# Editing a minibinder against phosphoglycerate mutase

The target is phosphoglycerate mutase from Candidatus Falkowbacteria.

Target sequence: MLNIYIVRHGQDEDNAKLILNGHRDKMLTALGRQQAKQLAQTLKKIKIDFAGFYVSPLKRAKETAAIIAQGLKLKPAKVLPNLIERDFGIMTGKPTSDIVILCAPRLIMTKEVNYFLNPYGAETFPQLLGRAKKVLAEIKRKHKSGNVLLVTHGDIGKMIFAAYYHLDWLPTIKMFYFKNSDALLLSSGLNPKQAYIAK

Starting binder: SSKEKLNLEEAFEAMDAFAEAFEKKYGKEKGASKRFERALNNVYNYLEENAEAYGLSKEEVEKLKEKKEKLVKEFREKHKKND

A model of the two together, with the target as the first chain:
């Protein structure tokens, strides 16, 4: 049985300033590093042996993975380029408060976050779901069984979840909010609503 | 399966959110009401022009037009001292 653990990195400097990060490459905040340490302790308590450990190429994800590796005594995570966050295109670096003004009516509003759909240069969610399927295919090719840990981001992480459970992108972004340092377990023994790992 | 459809309630929410965000950012500026009307007209025109793709009926588009007119009127009354 192959089990896939997906974690979102700890808070970065852009998250703290409510700036749309996308492919921006800021460091974790002090809180972000604390979140990563807490996540390492949570994972340590469940006593999982990881057969694979992969990370996005962005600094915030790599820092989170390094803290997890130290806490769990794992070898350094291997970079998977396709774990990189959704490209935000022209929205990159803008305040989150600009989403409505710049993107209405082409957005999806939820209780936690507003999702812009297709501003110039941004990956669309269908495109992101396609990339998420490539991530899963690579993981399944490399690992026939065991536990795999992926350190990645909010939007790509939700699309990996959608790809695993064969869900459409739109219901998935409405279903739940994937917070900094949240963790999901994707397993054939769980339904989608059981994926969230309690801290 | 998901489609890129925007039902009437979601379109209303987008227009309401736009009005709130615009007011917060620009409401105290001189000429804000005319800028708001122009900007909200652009939001409405996009929805009207793409109504079939979004699955909005002609009746629903008319309701969006009424919503736009209501928001413009409310914004104008609230901010007329800045005109």

All structures and binding effects here are model predictions, and experiments might show otherwise.

## Step 1: K3->I

Binder loop residue K3 grazes target L170. Variant K3->I is predicted to preserve affinity. I3 makes no lasting contact, suggesting that the lysine contributes little. The starting design remains the baseline, the best design so far.

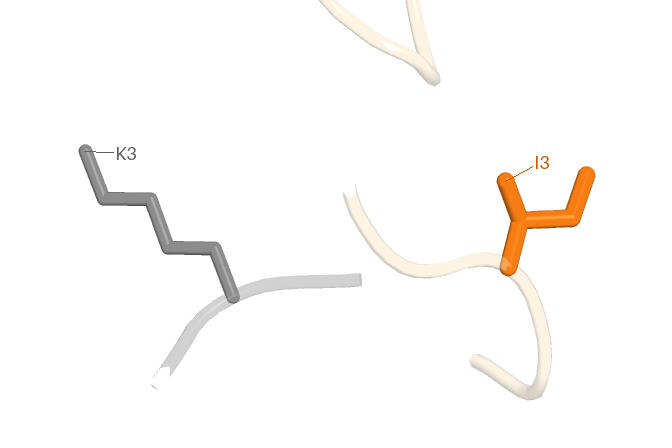
K3->I with no target residue near enough to draw; close-ups show old side chains gray, new ones orange and target residues blue. Only one of the repeated predictions is pictured each time, with dashes for its possible hydrogen bonds; the discussion ignores those that don't recur across predictions.

## Step 2: S1->V, V43->I

Loop residue S1 is free of the target, while V43 in helix 2 rests on target P105. The model reports essentially unaltered binding. V1 stays free, I43 adds target A104, and binder Y26 gains target I101. These extra contacts bring no evident benefit, so the baseline stands.

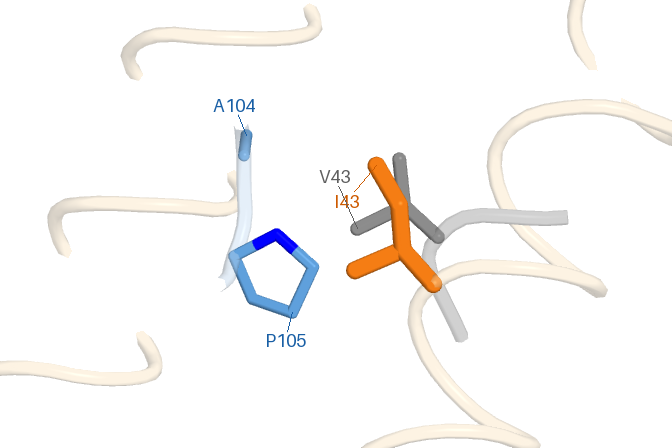
V43->I beside target A104 and P105.

## Step 3: A21->L, L47->Y

A21 in helix 1 sits against target V100 and I101, and L47 in helix 2 against target P105. Under these edits, the predicted interface becomes far weaker, with no reliable pose. Either larger side chain may crowd a close fit. Both are dropped.

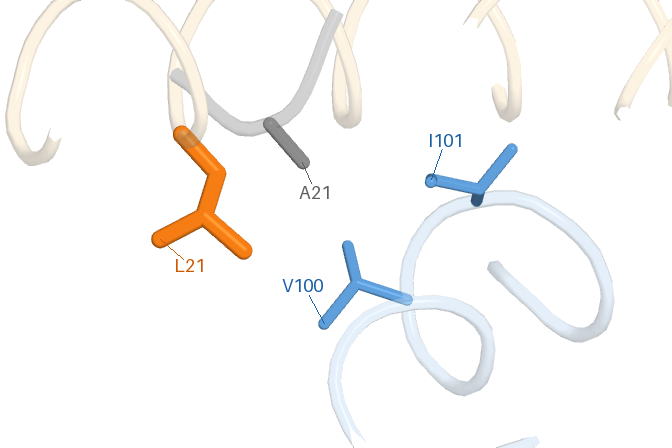
A21->L beside target V100 and I101.

## Step 4: S2->K, E13->D, L47->F

Loop residue S2 has no stable contact, E13 in helix 1 brushes target M109, and L47 meets target P105. We'd expect much weaker binding than the baseline's, and the model cannot place this variant confidently. A ring at 47 is again suspect, though not isolated. The baseline stays.

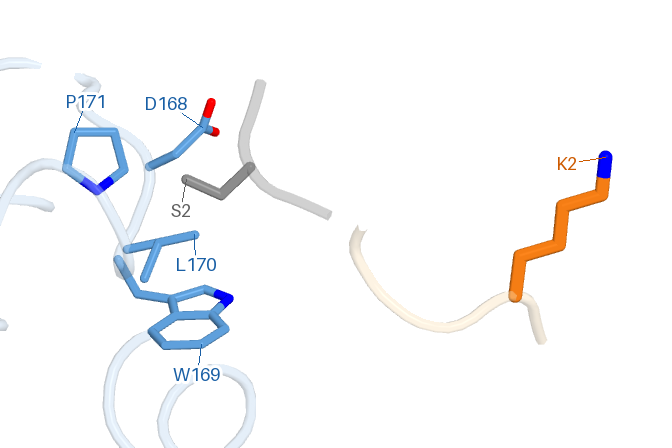
S2->K overlaid on the earlier pose, near target D168, W169, L170 and P171.

## Step 5: E13->W, F18->W, Y46->E

E13 skims target M109, and F18 in helix 1 covers target I101 and A104. Y46 in helix 2 lies against target P105 and R106, hydrogen-bonding to the arginine. Per the model, these edits probably lower affinity, and the pose is uncertain. The tryptophans may be too bulky, but the glutamate could also contribute. None is kept.

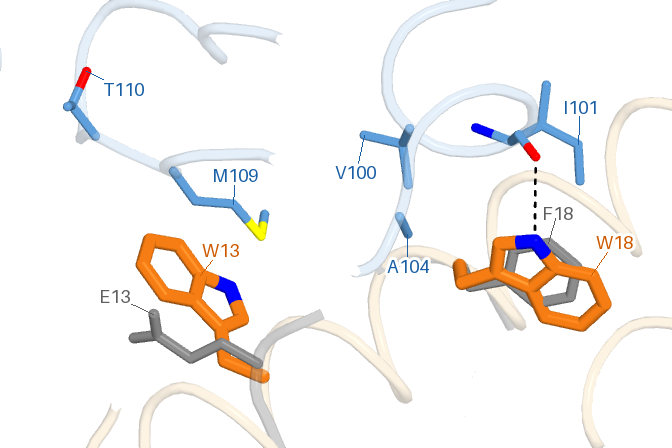
F18->W and E13->W near target V100, I101, A104, M109 and T110.

## Step 6: K5->R, E20->K, Y46->D

Loop residue K5 and helix 1 residue E20 make no persistent contact; Y46 touches target P105 and hydrogen-bonds to R106. Introducing these edits raises predicted affinity. D46 still meets P105 and forms a salt bridge with R106, which also gains a hydrogen bond from binder Y54. R5 and K20 remain free. Charge pairing is a plausible reason, though no edit is tested alone. All three enter the baseline.

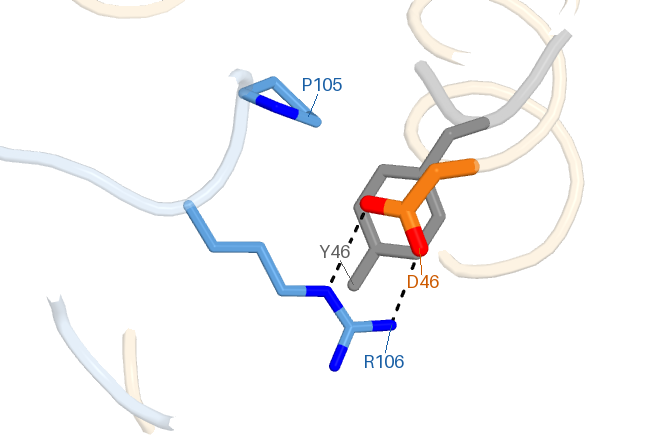
Y46->D beside target P105 and R106.

## Step 7: S1->H

The binder's terminal S1 has no regular partner on the target. Variant S1->H is predicted to be affinity-preserving. H1 finds no partner either, so this position probably matters little. The baseline is unchanged.

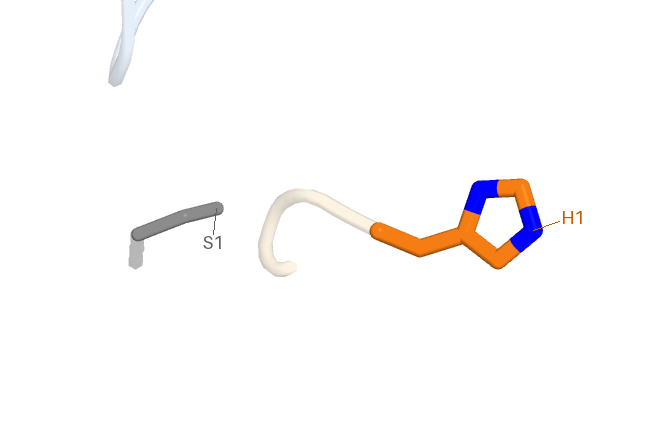
S1->H, with no target residue close enough to show.

## Step 8: A17->Y, D46->Y

A17 in helix 1 lies against target V100 and M109, while D46 touches target P105 and pairs with R106. The model gives severely impaired binding and no trustworthy pose. Y46 cannot form the salt bridge, but the starting design accommodates it, so crowding by Y17 seems the likelier cause. Neither is kept.

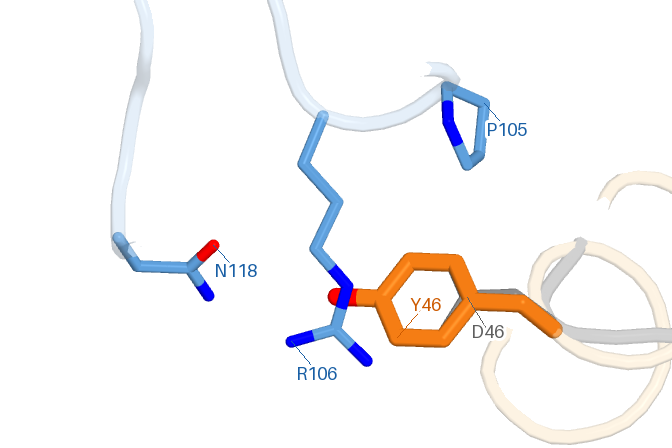
D46->Y overlaid on the earlier pose, near target P105, R106 and N118.

## Step 9: L6->W, Y26->I

Loop residue L6 lightly touches target P105, L107, I108 and L117, and Y26 in helix 1 grazes target I101. The modelled interface becomes much weaker, and docking is uncertain. Such faint original contacts do not explain so large a loss. Both edits are discarded.

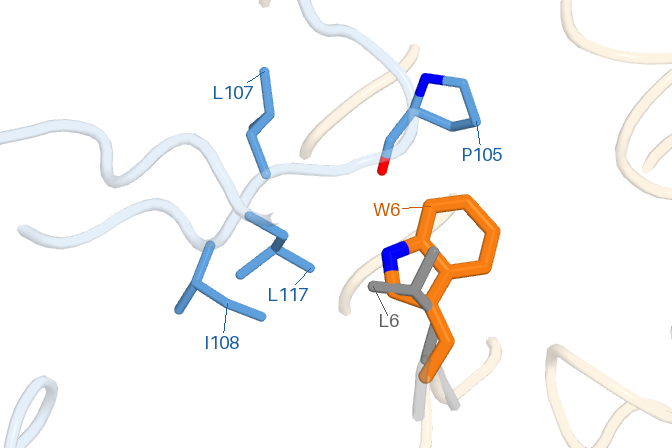
L6->W overlaid on the earlier pose, near target P105, L107, I108 and L117.

## Step 10: E4->Q, N50->I

Loop residue E4 rests on target L117 and N118, hydrogen-bonding to the latter; N50 in helix 2 brushes target R106. We'd expect weaker binding than the baseline's. The pose shifts, bringing Q4 to target P171 and I50 to P105. Binder L6, F22 and Y26 gain packing, but D46 and L47 lose target P105, and V43 loses A104. This seems a poor exchange, and the baseline holds.

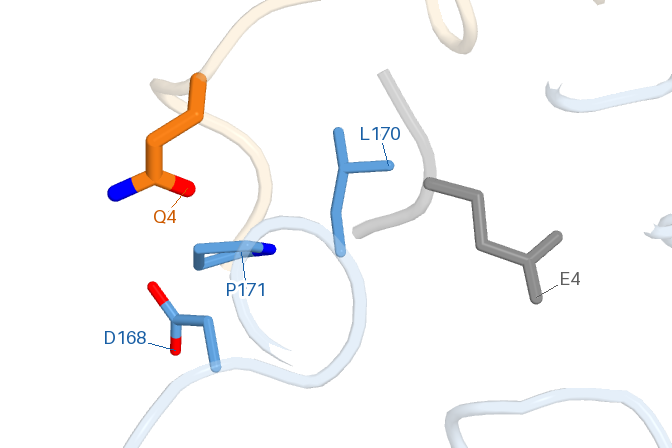
E4->Q near target D168, L170 and P171.

## Step 11: L6->F

L6 makes glancing contact with target P105, L107, I108 and L117. Per the model, L6->F probably leaves affinity about the same. F6 only grazes P105, suggesting that the other contacts are dispensable. The baseline retains leucine.

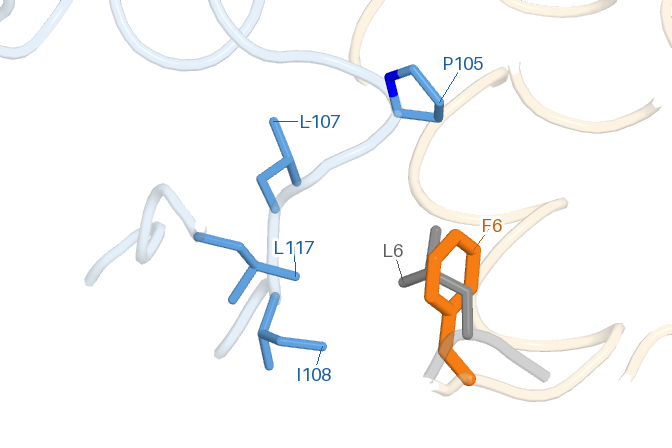
L6->F near target P105, L107, I108 and L117.

## Step 12: A17->V, K25->N, L47->S

A17 meets target V100 and M109, and L47 meets target P105. K25 in helix 1 lies along target I101 and forms a salt bridge with D98. Introducing these edits sharply lowers predicted affinity, leaving no dependable pose. Losing both the lysine's charge and the leucine's nonpolar surface could explain this, though the effects cannot be separated. The baseline stays.

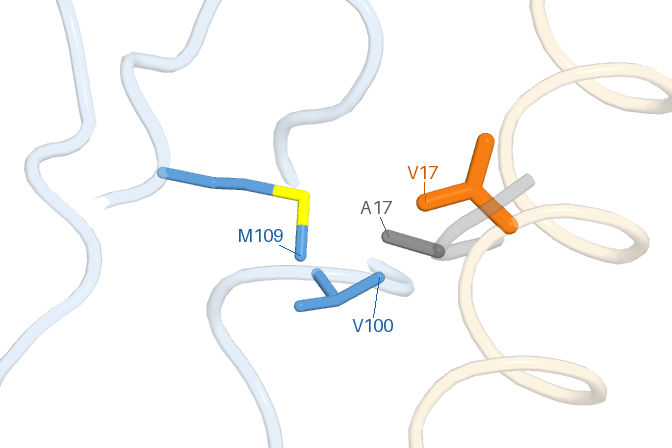
A17->V beside target V100 and M109.

## Step 13: V43->E, L47->E, N50->L

In helix 2, V43 covers target A104 and P105, L47 also meets P105, and N50 skims target R106. This variant is predicted to be strongly affinity-lowering, and its placement is unresolved. Burying two carboxylates against nonpolar residues would probably be costly, since they must shed water without gaining partners. The edits are dropped.

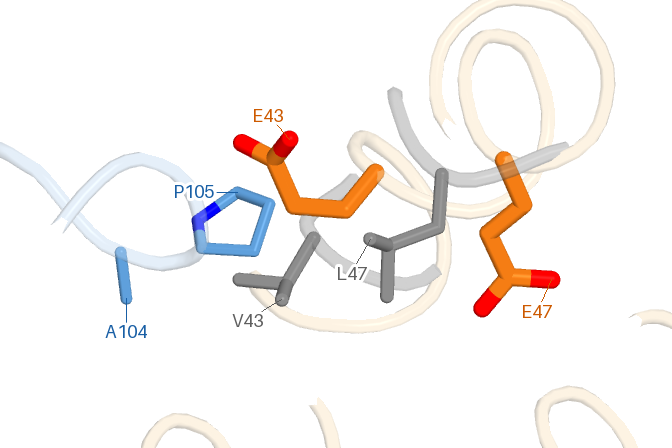
V43->E and L47->E overlaid on the earlier pose, beside target A104 and P105.

## Step 14: N50->I

N50 has only marginal contact with target R106. The model predicts impaired binding. I50 reaches target P105, and binder F22 and Y26 gain target I101, but binder A21 and K25 lose I101, and V43 loses target A104. The isoleucine apparently disturbs established packing, and could by itself account for the decline in step 10. N50 is retained.

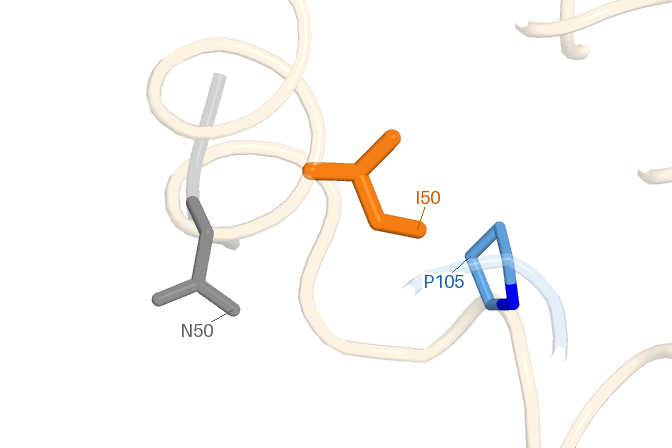
N50->I beside target P105.

## Step 15: N7->F

Binder loop residue N7 has no sustained target contact. Under N7->F, the predicted interface becomes stronger, yet F7 has none either. Binder Y26 gains target I101, but it also does so in variants that fail to improve, so the contacts leave this gain unexplained. F7 joins the baseline.

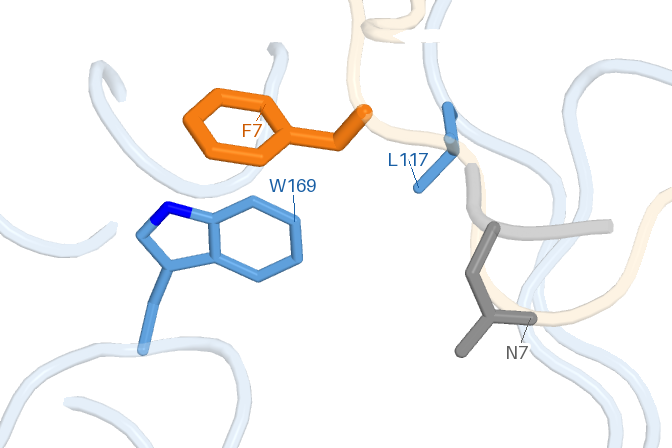
N7->F near target L117 and W169.

## Step 16: S1->H, D46->F

S1 is free, while D46 touches target P105 and pairs with R106. We'd expect far weaker binding than the baseline's, with no convincing pose. H1 alone is neutral in step 7, which points to F46. Unlike aspartate or tyrosine, phenylalanine offers the arginine no polar group. Neither edit is kept.

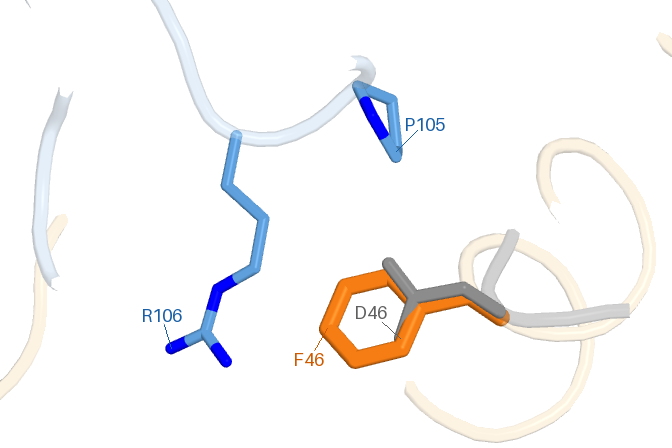
D46->F beside target P105 and R106.

## Step 17: A17->S

In the current baseline, A17 only lightly touches target V100 and M109. Per the model, A17->S probably lowers affinity greatly, and no clear pose emerges. A hydroxyl may suit these nonpolar neighbors poorly, and serine favors a helix less than alanine does. The baseline is unchanged.

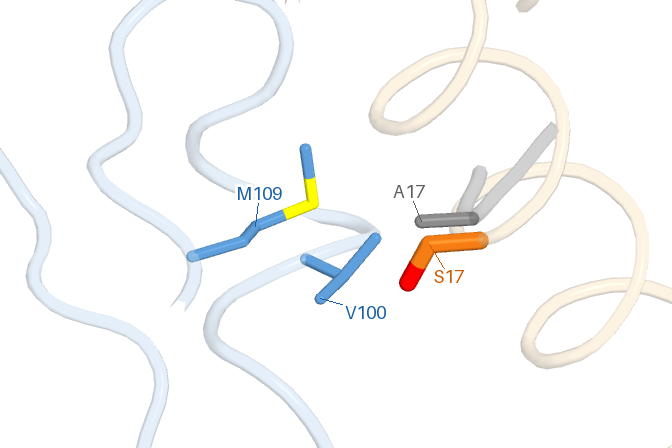
A17->S overlaid on the earlier pose, beside target V100 and M109.

## Step 18: A14->L, A17->I

In helix 1, A14 rests on target P105, and A17 grazes target V100 and M109. Introducing these edits raises predicted affinity. L14 spans target A104, P105 and M109, I17 settles against V100 and M109, and binder F18 gains V100. Fuller nonpolar packing probably outweighs the loss of binder Y54's hydrogen bond to target R106, though neither edit can be credited alone. Both are kept.

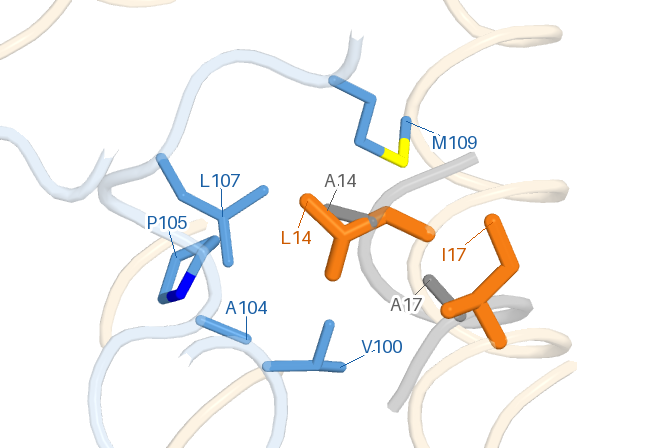
A14->L and A17->I near target V100, A104, P105, L107 and M109.

## The final design

The best design overall comes from step 18 and carries K5->R, N7->F, A14->L, A17->I, E20->K and Y46->D. It is predicted to bind far better than the starting design, with a confidently modelled interface.

Final binder: SSKERLFLEEAFELMDIFAKAFEKKYGKEKGASKRFERALNNVYNDLEENAEAYGLSKEEVEKLKEKKEKLVKEFREKHKKND

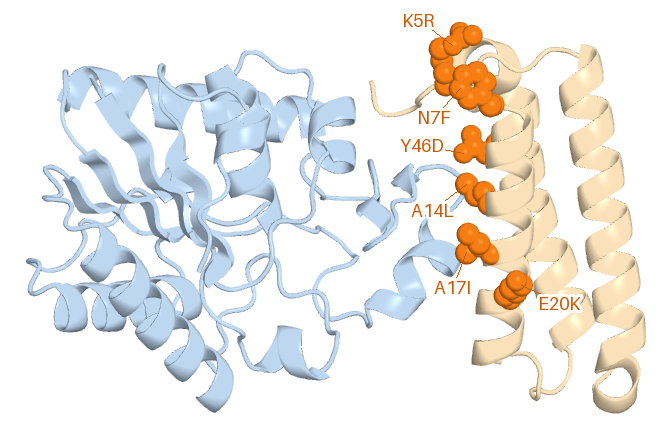
The final complex, with the target pale blue, the binder pale orange and side chains that differ from the start as orange spheres.

## What this target wants

The predictions favor nonpolar coverage of target V100, I101, A104, P105 and M109. Binder helix 1 supplies aliphatic L14 and I17, aromatic F18 and small A21, while helix 2 adds aliphatic V43 and L47. Around this core, they favor complementary charges: binder K25 for target D98, and binder D46 for target R106. F7 helps for unclear reasons, whereas positions 1 and 3 tolerate the edits tried.

The clearest things to avoid are serine at 17 and isoleucine at 50, each unfavorable alone, followed by phenylalanine at 46. Combined edits suggest, less firmly, avoiding more bulk at 18 or 21, rings at 17 or 47, and polar or charged side chains at 43 and 47.